# Shaping a minibinder for a DNA alkylation repair protein

Target, a DNA alkylation repair protein: MPEPTAAAVRARLEAAASVDEAVRTRKRLTDDRTEVIGVRMGTVFDIAKDFERMPLAEVDRLLDSDAYELRMVAVSILDFRARRKGADRQALYELWMRRIDRIDTWDLIDRSAPRVIGWYLLDRPRDVLFELARSTDRWHRRAAITAAFWIIRAGDLDDPLALCELLAADPEAYVQNNVGVALREIGRIDPGRLEQFLARRGADLTAHARRTARSALI

Starting minibinder: MKKLTKKEQEEIQEKLSDYLFIVDDSYEDASEEEKEKFIKEVIKAIEEEGLEDLDEIIESFAISYMLR

Predicted structure:
Amino acid sequence: MPEPTAAAVRARLEAAASVDEAVRTRKRLTDDRTEVIGVRMGTVFDIAKDFERMPLAEVDRLLDSDAYELRMVAVSILDFRARRKGADRQALYELWMRRIDRIDTWDLIDRSAPRVIGWYLLDRPRDVLFELARSTDRWHRRAAITAAFWIIRAGDLDDPLALCELLAADPEAYVQNNVGVALREIGRIDPGRLEQFLARRGADLTAHARRTARSALI
Amino acid sequence: MKKLTKKEQEEIQEKLSDYLFIVDDSYEDASEEEKEKFIKEVIKAIEEEGLEDLDEIIESFAISYMLR
Repeated sequence: MPEPTAAAVRARLEAAASVDEAVRTRKRLTDDRTEVIGVRMGTVFDIAKDFERMPLAEVDRLLDSDAYELRMVAVSILDFRARRKGADRQALYELWMRRIDRIDTWDLIDRSAPRVIGWYLLDRPRDVLFELARSTDRWHRRAAITAAFWIIRAGDLDDPLALCELLAADPEAYVQNNVGVALREIGRIDPGRLEQFLARRGADLTAHARRTARSALI
Repeated sequence: MKKLTKKEQEEIQEKLSDYLFIVDDSYEDASEEEKEKFIKEVIKAIEEEGLEDLDEIIESFAISYMLR
């Protein structure tokens, strides 16, 4: 049984590091300030599974790290635990939201927001998603629309469409890309609602987001 | 429509696997037939849109897989 600590997680990640993988990871990052250990993603997830049951205080401590892989382990643990029958999804959601300032890249958000946020909000008010969507922080806005993916999956389209409406003219590509994905998934369920949205707001989307959305209608 | 070389297709499969692990690690448990079918869908989409949007296309398909 591994010691259930953030320090033990870092030691496991460092033991698996390679220069080649650090180069590949650096290419995915949006800034040069993030520390990269250089661990293959499959290994990062294996480590996250090994530490899945560590205390949430230790998961919180992982999010203090500047290292991409430690924060990826943290959000992966949150997502793995959210999938479990009987999960305390409220505690996972609250930690995620409290530490949102550390979940600040597209892949950390995409890895965790659909289940940790979206699943938790399936049967709850979604006011927080609209507050995130109005934020000046592009990663808050991406988290809002990415969390909506799980709500769309459940067949609940009203709030996701309202979020797409709010974000339709967003100038940030990382937001636009996931608005396009959300619209595609909405269109797979209800093509008529997608067509109505595109008739009103399609010109406000980036070309790429519009193409992604329209792929549901072909 | 731009046809991809075998080397490009192998590179895309590797990137797709990485992105799938980011959004949904259950892909590794899928049958080889399911994996092949999904990879063909991704490759076809890239051939239609081109390599300049490669990462965005791959990401959107990984998300789609998670949501099914």

All structures and binding effects here are computed predictions, not experimental measurements.

## 1. E59→D/S60→A/L67→I/R68→I

In the binder's fourth helix, E59 lies against target W106, S60 hydrogen-bonds to target R184, and L67 contacts target F149, R153 and E185. Terminal R68 grazes target R153.

Computed binding goes down, and the model cannot place the mutant confidently. Losing serine's hydrogen-bonding hydroxyl may contribute.

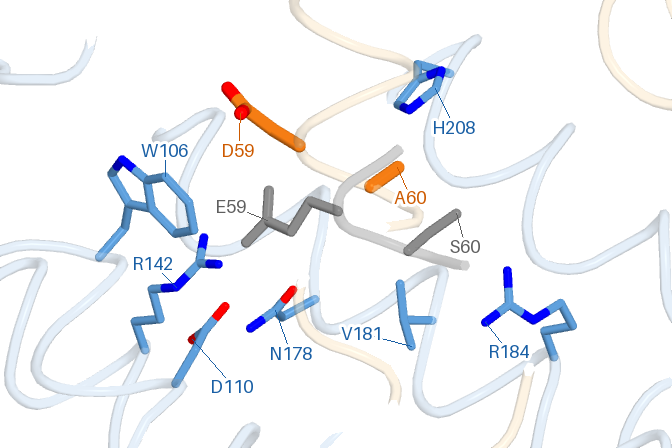
E59→D/S60→A overlaid on the parent pose near target W106, D110 and R184, with old side chains gray, new ones orange and target residues blue. Dashes in these pictures mark polar contacts in a single prediction; the description keeps to bonds found in a majority of the models.

## 2. D25→E/E49→L/E59→D

Binder D25 (helix 2) and E49 (helix 3) form salt bridges with target R83 and R211, respectively. Binder E59 rests on target W106.

Predicted affinity increases sharply, making this the parent sequence. The longer E25 reaches target K49, R83 and R84, L49 packs against target R211, and D59 adds a salt bridge to target R111. Better charge pairing probably helps, though no substitution is tested alone.

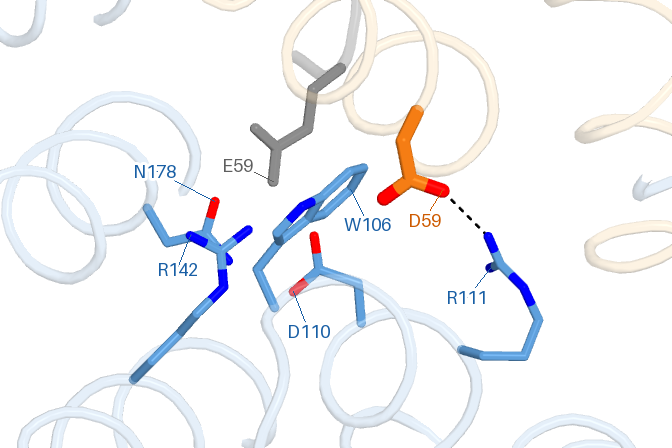
E59→D beside target W106, D110 and R111.

## 3. D18→I/E25→D/I63→L/L67→M

Binder D18 pairs with target R40, and E25 with the basic cluster around target R83. Binder I63 and L67 share target F149.

The mutant is predicted to bind worse. I18 forms no salt bridge, D25 keeps only target R83, and M67 loses target W150 and R153. Reduced charge pairing is a plausible cause.

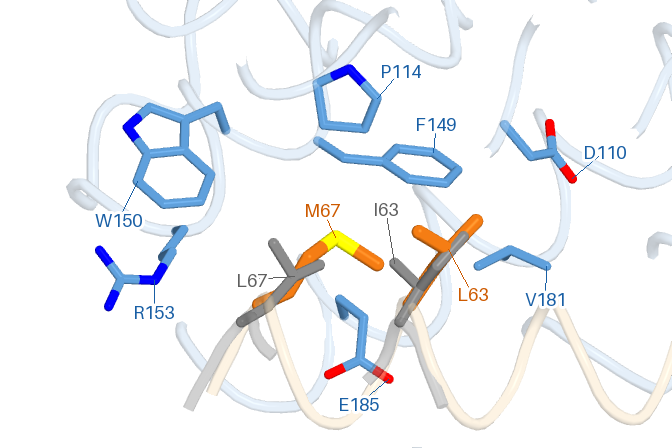
L67→M/I63→L near target D110, F149 and W150.

## 4. A45→D/D53→Q/S64→I

Binder A45 has no steady partner, loop residue D53 brushes target N177, and S64 hydrogen-bonds to target E185.

The model scores this mutant below the parent sequence. I64 trades the hydrogen bond for packing on target V181 and R184. The pose shifts and binder D18 loses target R40, so the new packing may not repay the lost polar contacts.

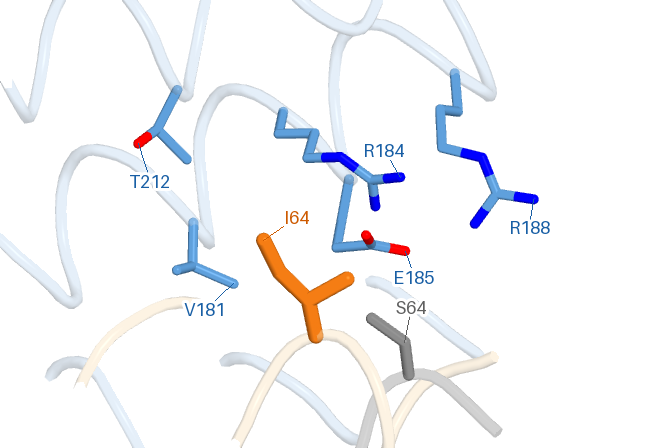
S64→I among target V181, R184 and E185.

## 5. E25→V/D55→V/E56→I/S60→G

Binder E25 and S60 engage target R83 and R184, respectively. In helix 4, D55 touches target R28 and W106, while E56 pairs with target R142 and hydrogen-bonds to target N177.

Computed binding falls steeply, and no reliable pose emerges. Stripping acids from this arginine-rich interface probably hurts, and glycine may destabilize the helix.

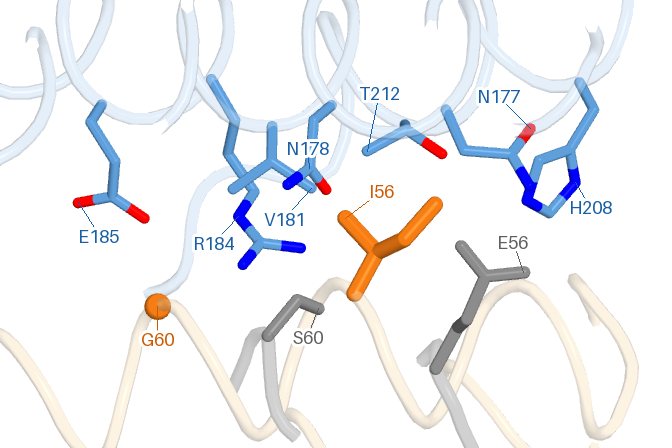
E56→I/S60→G overlaid on the parent pose near target N177, V181 and R184.

## 6. D18→E/Y19→L/L49→Q/D55→Q

In helix 1, binder D18 pairs with target R40 and Y19 leans on target F45. Binder L49 touches target R211, and D55 target R28 and W106.

By the model, this mutant is much less likely to bind, and its placement is uncertain. Losing an aromatic ring, a hydrophobic contact or a negative charge could each matter.

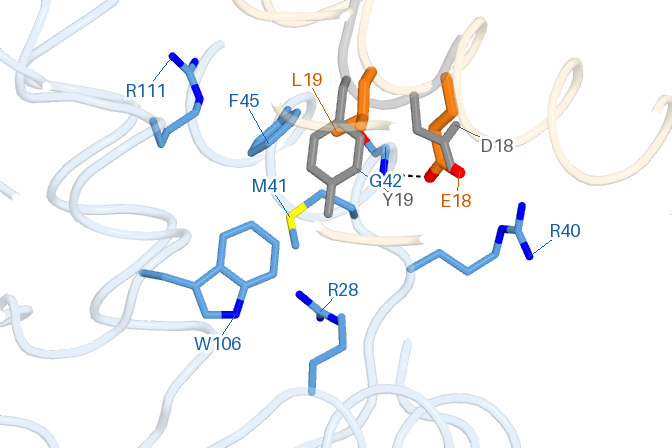
D18→E/Y19→L near target R40, G42 and F45.

## 7. E56→L/S60→E/R68→S

Binder E56 bonds with target R142 and N177, S60 bonds with target R184, and R68 sits near the like-charged target R188.

Predicted affinity decreases greatly. L56 still packs on target W106 and Y174 but loses its polar partners, E60 keeps only the backbone hydrogen bond to target R184, and S68 makes no lasting contact. Packing alone seems a poor replacement for these side-chain bonds.

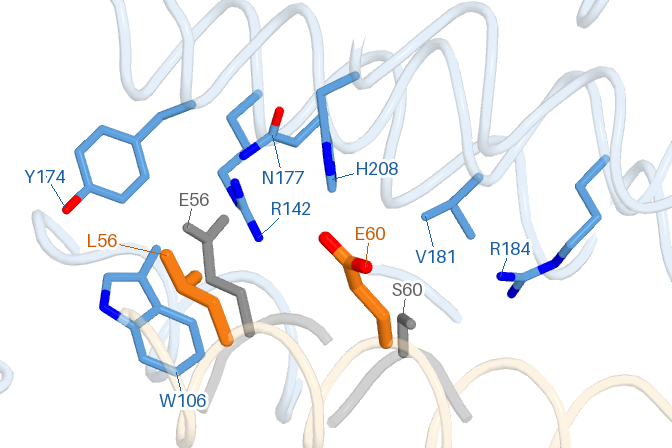
E56→L/S60→E near target R142, N177 and R184.

## 8. I22→V/V42→S/S64→R/L67→R

Binder I22 packs against target F45, F80 and R111, while V42 has no stable contact. Binder S64 bonds to target E185, and L67 covers target F149 and W150.

The mutant scores far below the parent sequence, without a trustworthy pose. The added arginines may be repelled by target R153, R184 and R188.

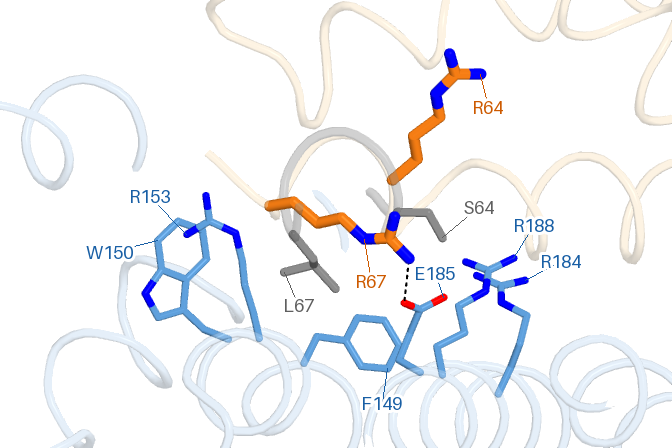
L67→R/S64→R near target F149, R153 and R184.

## 9. I22→V/E41→D/R68→N

Binder I22 touches target F45, F80 and R111, E41 has no regular partner, and R68 neighbors target R188.

Computed binding drops substantially. The smaller V22 loses target F80, N68 only skims the target, and binder I57 leaves target H208. These modest changes do not clearly explain so large a drop.

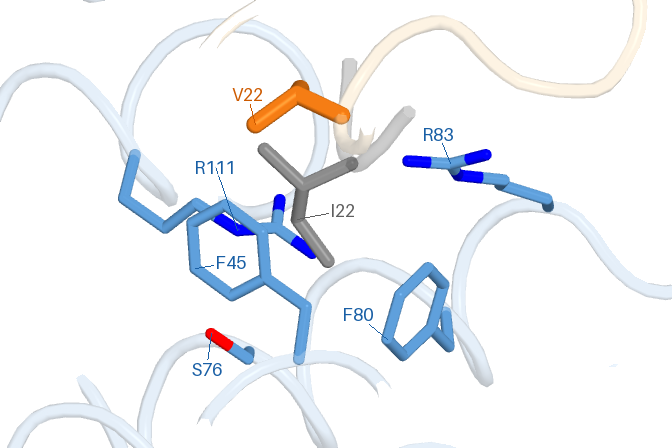
I22→V beside target F45, F80 and R111.

## 10. D59→L/S60→E/I63→R/M66→Y

Along helix 4, binder D59 pairs with target R111 and S60 bonds to target R184. Binder I63 contacts target D110 and F149, and M66 target P114, R115 and W150.

Much worse binding is predicted, with no dependable pose. Removing the acid at 59 and putting arginine near target R111 could both be costly, as could tyrosine's bulk.

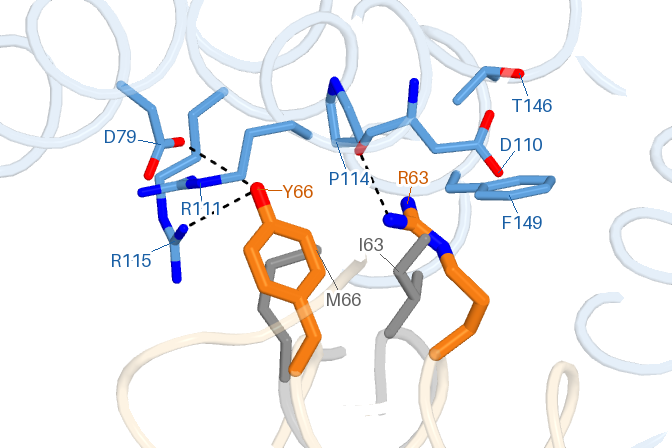
M66→Y/I63→R near target R111, P114 and F149.

## 11. V23→L/F61→A/I63→L

The backbone of binder V23 bonds to target R115. Binder F61 lies against target R184, and I63 against target D110 and F149.

This mutant is far less likely to bind, by the model. L23 adds contact with target R111 and L63 keeps the same partners, but A61 no longer reaches the target. The missing ring is a reasonable suspect, although leucine at 63 also accompanies the decline in mutant 3.

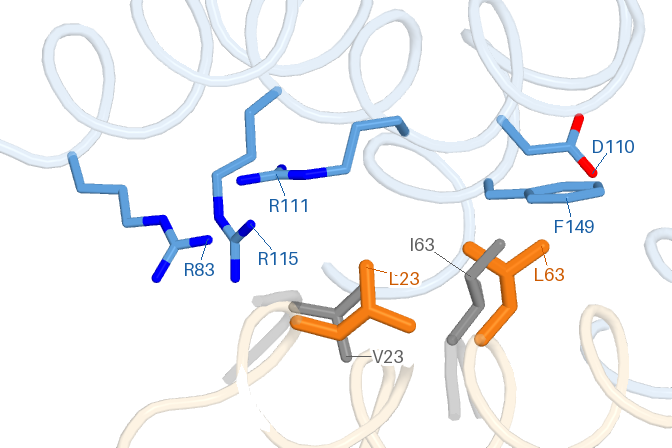
V23→L/I63→L near target R111, R115 and F149.

## 12. E52→H/D55→I/M66→H/L67→D

Binder loop residue E52 has no steady partner, and D55 touches target R28 and W106. Binder M66 and L67 cover the patch around target P114, F149 and W150.

Predicted affinity decreases markedly, and the pose is unresolved. Polar replacements probably suit that hydrophobic patch poorly, especially aspartate near target E185.

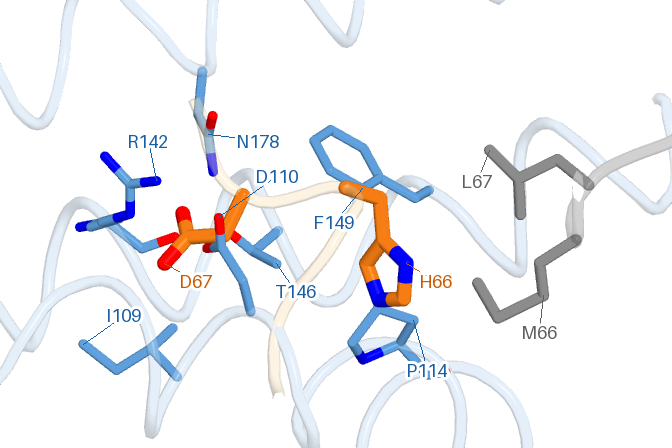
M66→H/L67→D overlaid on the parent pose near target D110, P114 and F149.

## 13. I22→V/D53→F/E56→R/S64→Y

Binder I22 contacts target F45 and F80, D53 grazes target N177, E56 pairs with target R142, and S64 bonds to target E185.

The score falls well below that of the parent sequence, with no confident placement. Reversing the charge at 56 likely turns attraction to target R142 into repulsion.

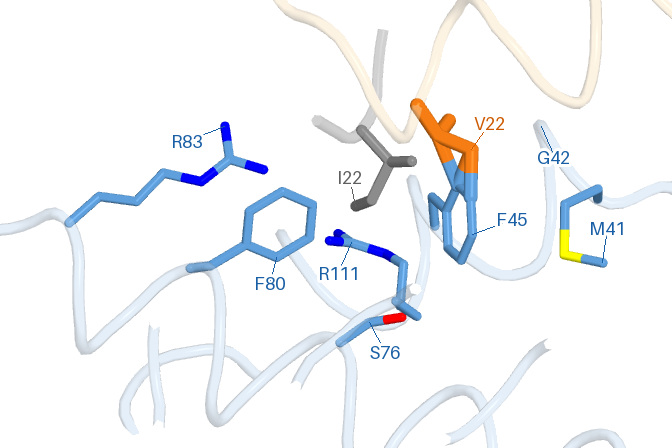
I22→V near target F45, F80 and R83.

## 14. F38→E/S64→E/R68→Q

Binder F38, in helix 3, makes no consistent target contact. Binder S64 bonds to target E185, and R68 lies near target R188.

Computed binding goes down a long way, leaving the pose in doubt. E64 would face the like-charged target E185, and replacing F38 might disturb the binder's own fold.

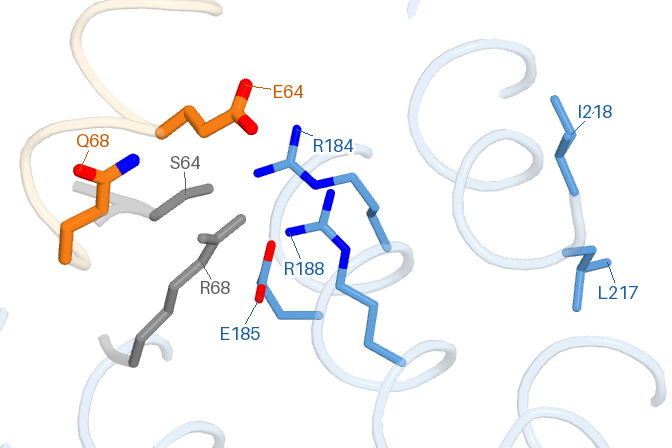
S64→E/R68→Q near target R184, E185 and R188.

## 15. I22→E/L49→I/D59→E/L67→M

Binder I22 packs on target F45, F80 and R111, and L49 on target R211. Binder D59 pairs with target R111, while L67 covers target F149 and W150.

The mutant is predicted to bind better and becomes the parent sequence. In a shifted pose, E22 touches target G42 and F45 and bonds through its backbone to target K49, despite the nearby acidic target D46. I49 gains target T212 and S215, E59 pairs with target R28, and M67 keeps leucine's partners. The gain may reflect this overall refit; M67 also appears in the lower-scoring mutant 3.

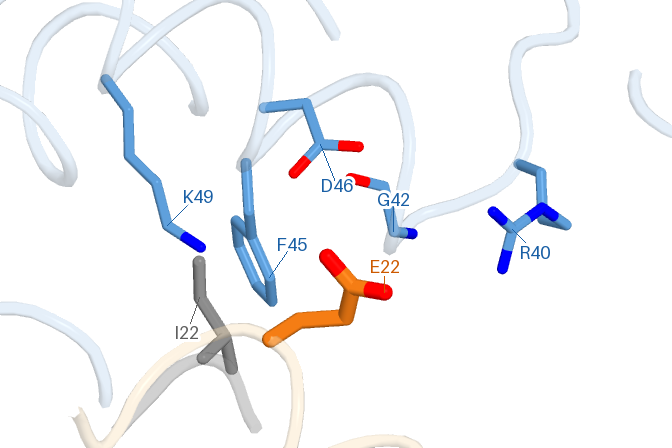
I22→E near target F45, D46 and K49, with the old binder overlaid on the new pose.

## The resulting design

Mutant 15 is the best overall, with a confidently modelled interface and much higher predicted affinity than the start. It carries I22→E/D25→E/E49→I/L67→M, with position 59 back to glutamate.

Final sequence: MKKLTKKEQEEIQEKLSDYLFEVDESYEDASEEEKEKFIKEVIKAIEEIGLEDLDEIIESFAISYMMR

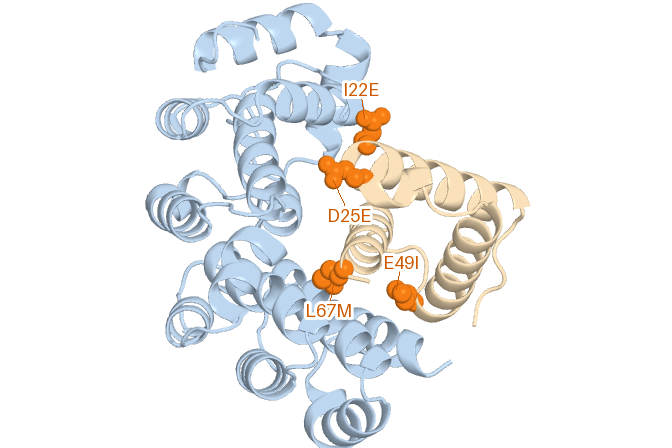
The final complex, with the target pale blue, the binder pale orange and side chains that differ from the start as orange spheres.

## What this target wants

Because substitutions come in groups, each preference is an inference. The predictions favor an interface centered on binder helix 4, with acids at 55, 56 and 59 around target W106, R142 and R28. They favor small, hydrogen-bonding serines at 60 and 64 for target R184 and E185, phenylalanine at 61, isoleucine at 63, and leucine or methionine at 67 against target F149 and W150.

Elsewhere, they favor binder Y19 against target F45 and an aliphatic residue at 49 near target R211. Binder E25 and M66 are worth retaining, though neither is prominent in the final interface.

The predictions argue against new arginines in helix 4, removing its acids, replacing its serines, or putting charge at 67. Valine at 22 and replacements for binder R68 also appear only in lower-scoring mutants, for reasons the contacts leave unclear.